Interviewer: The target is a bacterial amidohydrolase family protein, possibly a single domain of it: MGIAIPTIVKDKVSVADKQFEPFFAAMNELNATIYIHPTGCGAQSPLVNDYQLEWVIGAPLESTFITLQLIKNEIPQKYPNIKFHISHLGGALPFFMT

The starting antibody Fv, with heavy (H:) and light (L:) chains each numbered sequentially, is: VH: EVQLVESGGGLVQPGGSLRLSCAASGFNLRFFDIHWVRQAPGKGLEWVAYIMAIFEEIYYADSVKGRFTISADTSKNTAYLQMNSLRAEDTAVYYCARFVVFDDGFGLYYWGQGTLVTVSS VL: DIQMTQSPSSLSASVGDRVTITCRASQSISNALAWYQQKPGKAPKLLIYSASSLLSGVPSRFSGSRSGTDFTLTISSLQPEDFATYYCQQNLFFPLTFGQGTKVEIK

This is the structural model for those sequences.
């Protein structure tokens, strides 16, 4: 059982934010796989976006940020039944906007 | 047992409005995606809209942007498609559907039986 | 938007024939391609995800493959219950897009 989600929602909020813990709790009960994909927001950096590098550099940065944010908020520790799959372009995630 | 049941289809005049419902059972709609997919009579499938309620994440096909609104009432475990400014080309069977994520990919696995919308000029 | 060009639009075949249906994506979609079967008056049924992964319970005569942006659904030995319309769908980018469909008719 699995679900695909973005790295960032509402234009600015990490999916690792504590307000979304009910989601992770529900997925933990289901022994779910969570696929997390970059959004192409360029990590909201002019150093990426002003040079049109959203998918070359921005996507790997988004993936790195969400990995660290999940660890910082102890999501894998709190919800050990979840399998995380964090990907960028070329992965199994269908939710890019270009 | 996961089930999706569409309702609210019917006959409507061009320029009119209609609201479709997708009643979900067997899962908590708050935590899962809902898609609307339509099929005009004798034609192929067209993806229309997507919502994942917990994240307030919503997308639309270009053909319906500004006219259709997808929403969810998680207390009723029901998704909605509000269709405004209807046109003859919106005539279709409307399905709601949900992804299942497999080991290495996704697909629309759960489907309702569809509800017919006819926009008659 | 990503265009999915599916061919042929229809075909007729005999029971036991090998049937091949193709989809071409207008840009790279990696392996994010699903195949659906739809019978008249029914909702579509998922057959294959991730270009080549067969859903549990789908007969092994169905297979999928990818070469670049070209995707193929093959039915190795057509059965009477395989009369249906088949659709491909890319699911890497929104909006999700379907091919035009291929109607398979039994002679």
């Amino acid at each position: 059982m699995g679900i695909a989600i973005p790295t960032i929602v509402k234009d600015k909020v990490s999916v690792a934010d504590k307000q979304f813990e009910p989601f992770f709790a529900a997925m933990n009960e289901l022994n779910a796989t969570i696929y997390i994909h970059p959004t192409g927001c360029g990590a909201q950096s002019p150093l990426v976006n002003d040079y049109q590098l959203e998918w070359v550099i921005g996507a790997p940065l988004e993936s790195t940020f969400i990995t660290l944010q999940l660890i910082k908020n102890e999501i894998p520790q709190k919800y050990p039944n979840i399998k995380f799959h964090i990907s960028h372009l070329g992965g199994a995630l269908p939710f890019f906007m270009t | 047992e996961v089930q999706l049941v569409e309702s609210g289809g019917g006959l409507v005049q061009p320029g009119g409005s209609l609201r479709l419902s997708c009643a979900a059972s067997g899962f908590n709609l708050r935590f899962f995606d809902i898609h609307w997919v339509r099929q005009a009579p004798g034609k192929g499938l067209e993806w229309v809209a997507y919502i994942m309620a917990i994240f307030e994440e919503i997308y639309y096909a270009d053909s319906v942007k500004g006219r259709f609104t997808i929403s969810a009432d998680t207390s009723k475990n029901t998704a909605y498609l509000q269709m405004n400014s209807l046109r003859a080309e919106d005539t279709a069977v409307y399905y709601c559907a949900r992804f299942v994520v497999f080991d290495d990919g996704f697909g629309l696995y759960y489907w309702g039986q569809g509800t017919l919308v006819t926009v008659s000029s | 938007d990503i265009q999915m060009t599916q061919s042929p639009s229809s075909l007729s075949a005999s029971v036991g024939d090998r049937v091949t249906i193709t989809c071409r994506a207008s840009q790279s979609i990696s392996n994010a391609l699903a195949w659906y079967q739809q019978k008249p008056g029914k909702a579509p049924k998922l057959l294959i995800y991730s270009a080549s992964s067969l859903l549990s319970g789908v007969p092994s005569r169905f297979s999928g493959s990818r070469s670049g942006t070209d995707f193929t659904l093959t039915i190795s030995s057509l059965q009477p219950e395989d009369f249906a319309t088949y659709y491909c769908q890319q699911n890497l980018f929104f909006p999700l897009t379907f091919g035009q469909g291929t109607k398979v008719e039994i002679k």

Designer: All structures and outcomes here are computational predictions, not experimental measurements of binding.

Interviewer: The first round pairs H:Y50P with H:V101E. What do the old residues touch?

Designer: H:Val101 in CDR-H3 rests against the target's Gly2, Ile3 and Tyr35, while H:Tyr50 in CDR-H2 has no consistent contact. The pair scores far below the starting design, our reference, and yields no reliable pose. A charge against that nonpolar patch could be costly, but so could proline's constraint on the backbone.

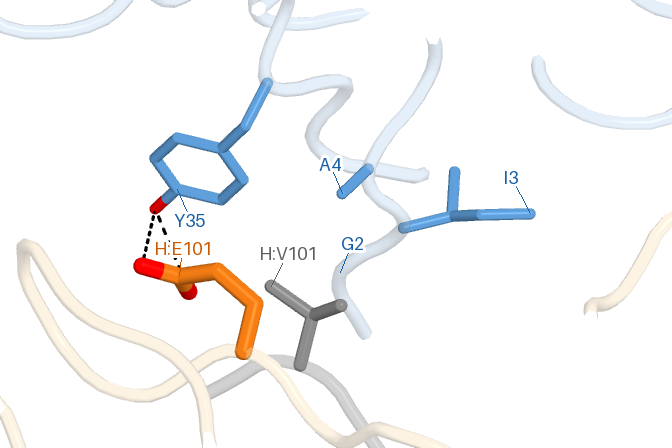
H:V101E beside target Gly2, Ile3, Ala4 and Tyr35, with the old side chain gray, the new one orange and the target blue. Dashes in these pictures mark polar contacts in a single prediction; the description keeps to bonds found in a majority of the models.

Interviewer: What about H:F32M with H:Y50E?

Designer: H:Phe32 in CDR-H1 lies against target Ile3, Met27 and Leu30; H:Tyr50 has no regular partner. The calculation disfavors this pair and cannot place it confidently. Flexible methionine may fill the patch less well than a ring, though the glutamate could equally be responsible.

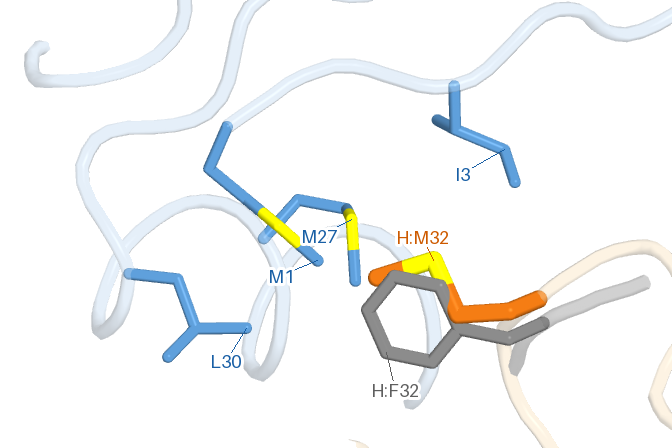
H:F32M near target Met1, Ile3, Met27 and Leu30.

Interviewer: And H:R30V with H:F55W?

Designer: H:Arg30 in CDR-H1 only grazes target Pro22, whereas H:Phe55 in CDR-H2 nestles among target Ile5, Val9, Val15, Phe20 and Phe23. The predicted loss is large, and the pose becomes uncertain. Tryptophan may be too bulky for that pocket, but its effect isn't isolated.

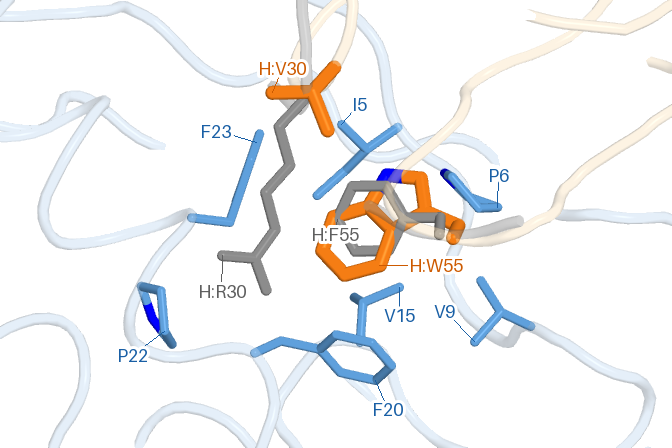
H:F55W and H:R30V with target Ile5, Pro6, Val9, Val15, Phe20, Pro22 and Phe23.

Interviewer: What does H:M52F do?

Designer: H:Met52 in CDR-H2 contacts target Ile3 and Ile5. The modelled interface improves, making this the reference. H:Phe52 keeps both isoleucines and reaches target Phe23, so the broader ring probably fills the hydrophobic surface better. Elsewhere, H:Glu57 gains a hydrogen bond to the target's Lys10 backbone, while H:Phe32 loses touch with target Leu30.

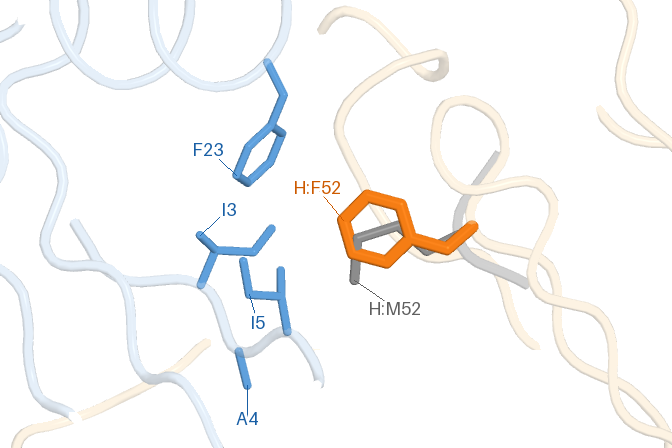
H:M52F beside target Ile3, Ala4, Ile5 and Phe23.

Interviewer: How does H:F55E fare?

Designer: It replaces the ring in the pocket lined by target Ile5, Val9, Val15, Phe20 and Phe23. It scores far below the reference, without a dependable pose. The likely reason is that a carboxylate there would shed its water and find no charged partner.

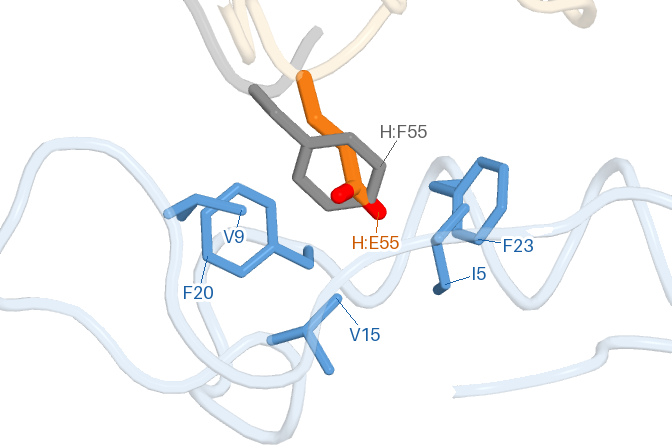
H:F55E among target Ile5, Val9, Val15, Phe20 and Phe23.

Interviewer: Next is H:F31V. Where does that sit?

Designer: In CDR-H1, where H:Phe31 covers Pro22, Phe23 and Ala26 on a target helix. The calculation strongly disfavors the swap and settles on no clear pose. Valine is hydrophobic too, but probably lacks the reach and flat face to cover that helix.

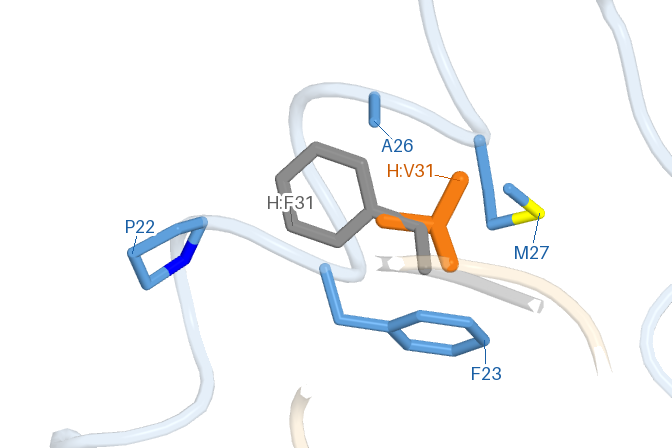
H:F31V facing target Pro22, Phe23, Ala26 and Met27.

Interviewer: What happens with H:F99L and H:F102M together?

Designer: Neither CDR-H3 phenylalanine holds a lasting target contact in the reference. The result is a predicted gain, and both swaps carry forward. H:Leu99 still has no steady partner, and H:Met102 just brushes target Tyr35. The pose shifts: H:Asp103 gains a hydrogen bond to target Tyr35, and L:Phe93 leaves target Trp55. The benefit may be indirect, through repositioning, and neither swap can be credited alone.

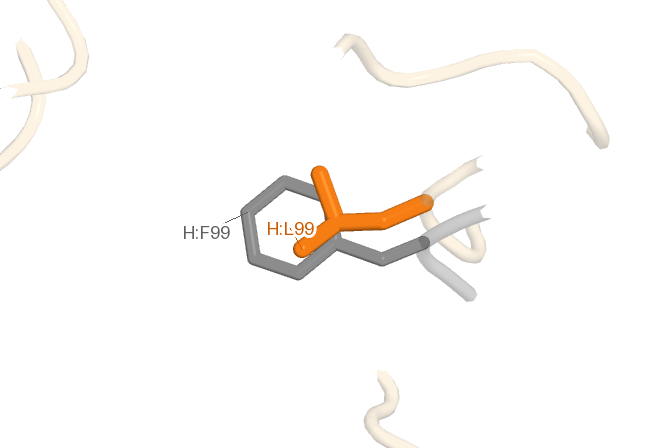
H:F99L, with no target residue close enough to draw.

Interviewer: And H:Y50F with H:E56I?

Designer: H:Tyr50 now lightly touches target Phe96, and H:Glu56 in CDR-H2 lies against target Lys10, forming a salt bridge. The modelled interface deteriorates sharply, leaving no trustworthy pose. Isoleucine cannot pair with lysine's charge, a plausible cause, although losing the tyrosine hydroxyl may contribute.

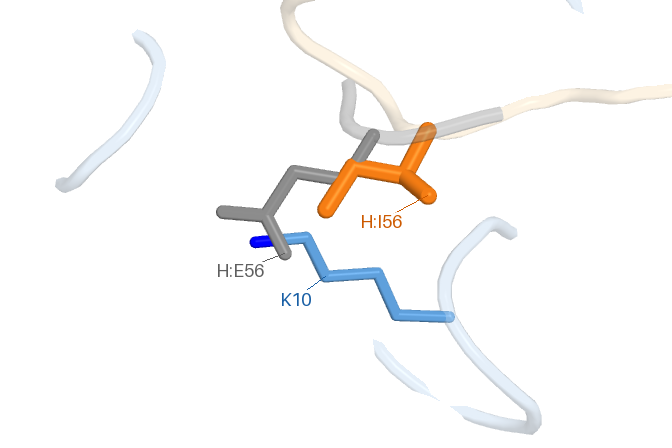
H:E56I next to target Lys10.

Interviewer: What about H:D33T alone?

Designer: H:Asp33 in CDR-H1 makes only glancing contact with target Ile3. The swap scores far below the reference. H:Thr33 has no stable contact, and H:Met102 picks up a backbone hydrogen bond to target Tyr35. Those changes don't explain so large a drop.

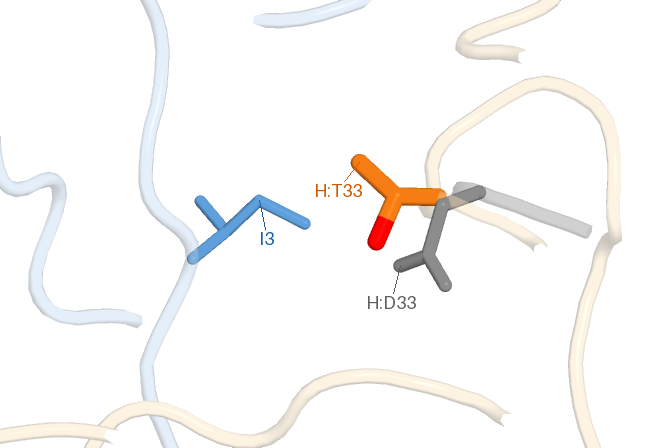
H:D33T near target Ile3.

Interviewer: How is H:I54L received?

Designer: H:Ile54 in CDR-H2 leans on target Phe23. There is a large predicted loss, and no convincing pose. Leucine is the same size but branches farther from the backbone, so I infer that shape matters here, for either the packing or the loop's conformation.

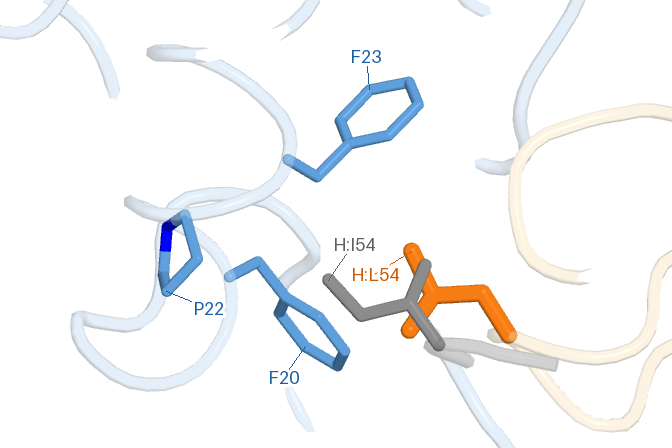
H:I54L beside target Phe20, Pro22 and Phe23.

Interviewer: Then H:E57Q with H:F106S?

Designer: H:Glu57 in CDR-H2 touches target Val9 and hydrogen-bonds to the Lys10 backbone; H:Phe106 in CDR-H3 meets target Leu93. The pair scores about level with the reference, which stays. H:Gln57 keeps Val9 without the hydrogen bond, and H:Ser106 skims target Pro94. Apparently neither lost contact is essential, unless the swaps offset each other.

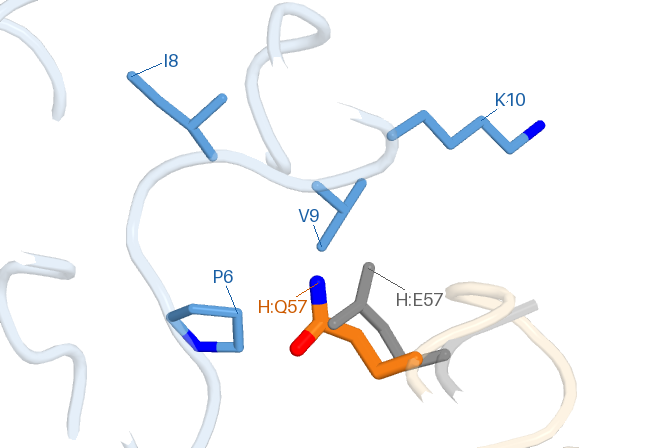
H:E57Q with target Pro6, Ile8, Val9 and Lys10.

Interviewer: What comes of H:F106L with H:Y109H?

Designer: H:Phe106 sits against target Leu93, while H:Tyr109, also in CDR-H3, has no persistent contact. The calculation favors the pair, which becomes the reference. H:Leu106 packs against target Phe95 and Phe96, and L:Leu92 gains a backbone-to-backbone hydrogen bond with Phe96. Leucine may let this target loop settle closer, but H:His109, though without a steady contact, could help indirectly.

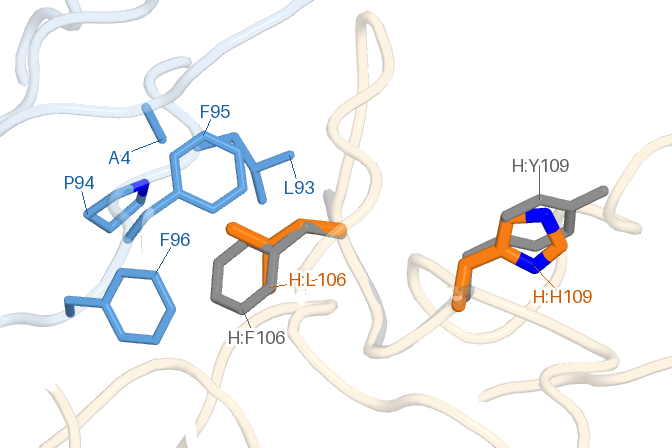
H:F106L and H:Y109H with target Ala4, Leu93, Pro94, Phe95 and Phe96.

Interviewer: Now H:D103K with L:F94Y?

Designer: H:Asp103 in CDR-H3 hydrogen-bonds to target Tyr35 through backbone and side chain. L:Phe94 in CDR-L3 contacts target Phe96 and shares a backbone hydrogen bond with Met97. The modelled interface deteriorates badly. Neither replacement holds a contact, and the pose moves. H:His35 and H:Leu99 lose target Phe96, and H:Tyr59 loses target Thr98. H:Leu106 finds target Ala4 and L:Phe93 target Trp55, apparently too little compensation. Either swap could be loosening the hold on the target's C-terminal loop.

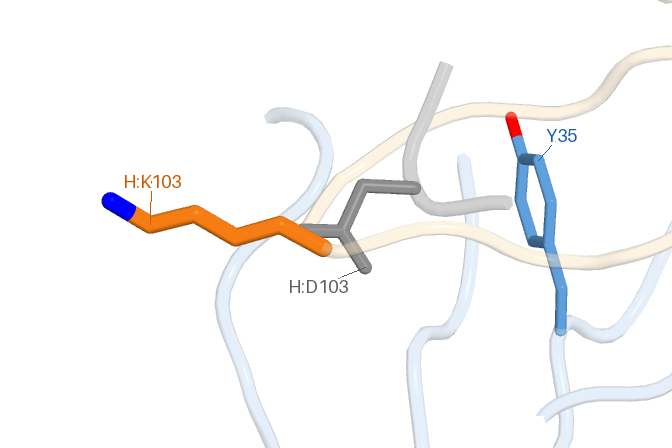
H:D103K beside target Tyr35.

Interviewer: What about H:F52N?

Designer: H:Phe52 spans target Ile3, Ile5 and Phe23. The predicted loss is large, with no well-defined pose. A small polar amide probably leaves that greasy surface uncovered, which fits the order here: phenylalanine, then methionine, then asparagine.

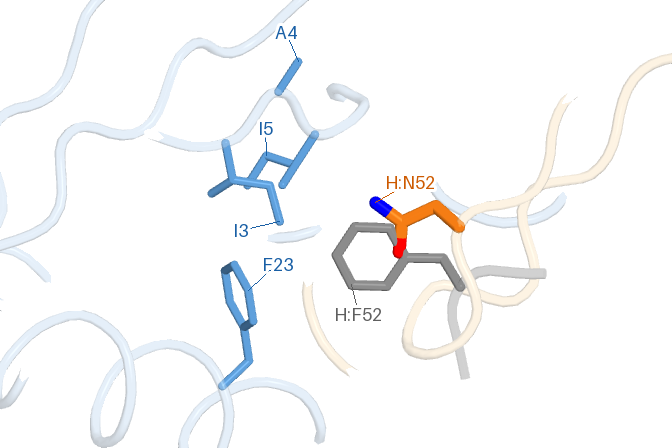
H:F52N facing target Ile3, Ala4, Ile5 and Phe23.

Interviewer: And H:D103F with H:L106D?

Designer: These replace the hydrogen-bonding partner of target Tyr35 and the leucine against target Phe95 and Phe96. The pair is heavily disfavored by the calculation. In a shifted pose, H:Phe103 meets target His85, H:Asp106 has no firm contact, and H:His35, H:Leu99 and H:Tyr59 again lose target Phe96 and Thr98. Both rounds replacing H:Asp103 share that pattern, suggesting an anchoring role, though a charge beside aromatic rings may also hurt.

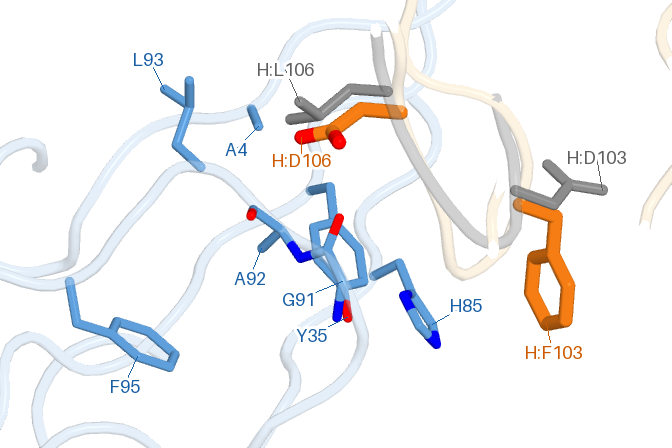
H:L106D and H:D103F with target Ala4, Tyr35, His85, Gly91, Ala92, Leu93 and Phe95.

Interviewer: How about H:F31R with L:L92G?

Designer: H:Phe31 covers target Pro22, Phe23 and Ala26. L:Leu92 in CDR-L3 touches target Pro94 and Met97, and pairs its backbone with Phe96 and Met97. This scores far below the reference, and its placement is unresolved. Arginine brings charge to a nonpolar helix face, while glycine removes packing and adds flexibility; either might suffice.

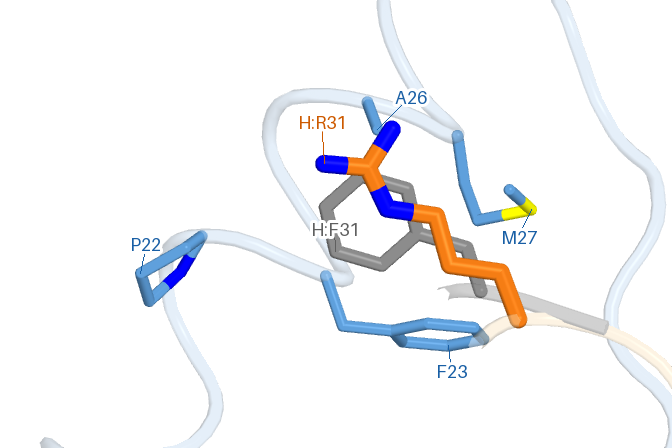
H:F31R against target Pro22, Phe23, Ala26 and Met27.

Interviewer: What follows from H:F55Y with H:Y59N?

Designer: H:Phe55 fills its hydrophobic pocket, and H:Tyr59 in CDR-H2 rests on target Thr98. The calculation gives a large loss. H:Tyr55 keeps the pocket contacts and even hydrogen-bonds to the target's Val15 backbone, but H:Asn59 loses Thr98. H:Asp103 also drops a hydrogen bond to target Tyr35, and H:Leu106 leaves target Phe96. Those losses may outweigh the added bond, though which swap causes them is unclear.

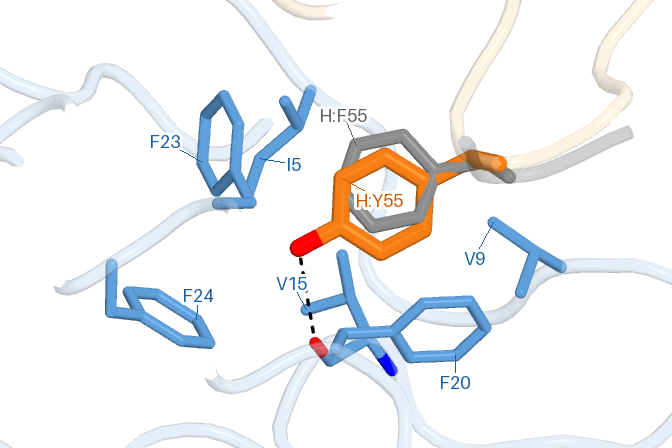
H:F55Y among target Ile5, Val9, Val15, Phe20, Phe23 and Phe24.

Interviewer: And H:F31I?

Designer: Again the ring over target Pro22, Phe23 and Ala26 is replaced. The modelled interface deteriorates greatly, and no credible pose emerges. As with valine, hydrophobicity alone seems insufficient; the helix probably needs a broad, flat partner.

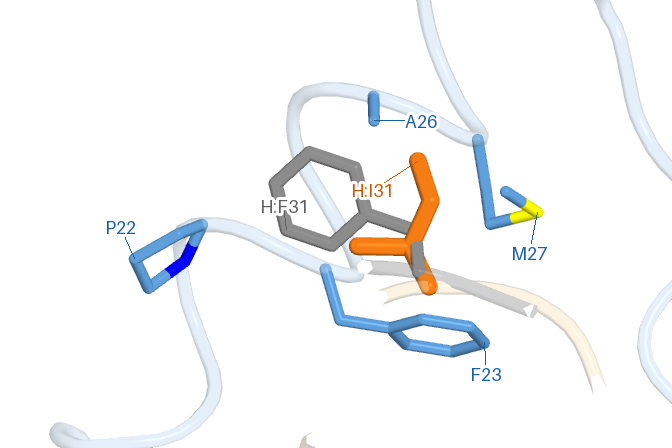
H:F31I beside target Pro22, Phe23, Ala26 and Met27.

Interviewer: Which design comes out best overall?

Designer: The one carrying H:M52F, H:F99L, H:F102M, H:F106L and H:Y109H. It scores far above the start, with moderate confidence in its predicted interface. Its sequence is: VH: EVQLVESGGGLVQPGGSLRLSCAASGFNLRFFDIHWVRQAPGKGLEWVAYIFAIFEEIYYADSVKGRFTISADTSKNTAYLQMNSLRAEDTAVYYCARLVVMDDGLGLHYWGQGTLVTVSS VL: DIQMTQSPSSLSASVGDRVTITCRASQSISNALAWYQQKPGKAPKLLIYSASSLLSGVPSRFSGSRSGTDFTLTISSLQPEDFATYYCQQNLFFPLTFGQGTKVEIK

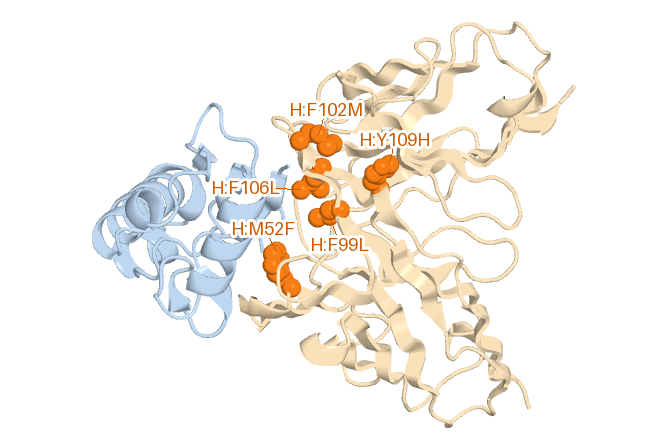
The whole final complex, target pale blue and binder pale orange, with side chains that differ from the start as orange spheres.

Interviewer: So what does this target want from a binder?

Designer: The predictions favor fitted hydrophobic cover around target Ile3, Ile5 and Phe23: phenylalanines at H:31, H:52 and H:55, and isoleucine at H:54. Single swaps support each of these. Evidence from paired swaps is weaker, but favors keeping H:Phe32 and H:Val101 near target Ile3, H:Glu56 opposite target Lys10, and H:Asp103 at target Tyr35.

On the target's C-terminal loop, the best model surrounds Phe96 with H:His35, H:Leu99, H:Leu106, L:Phe94 and L:Leu96, sets H:Tyr59 against Thr98, and pairs the CDR-L3 backbone with Phe96 and Met97.

The calculations argue against charged or small polar side chains in the hydrophobic patches, and against assuming that a similar residue or a lightly contacting position is safe, as H:I54L and H:D33T show.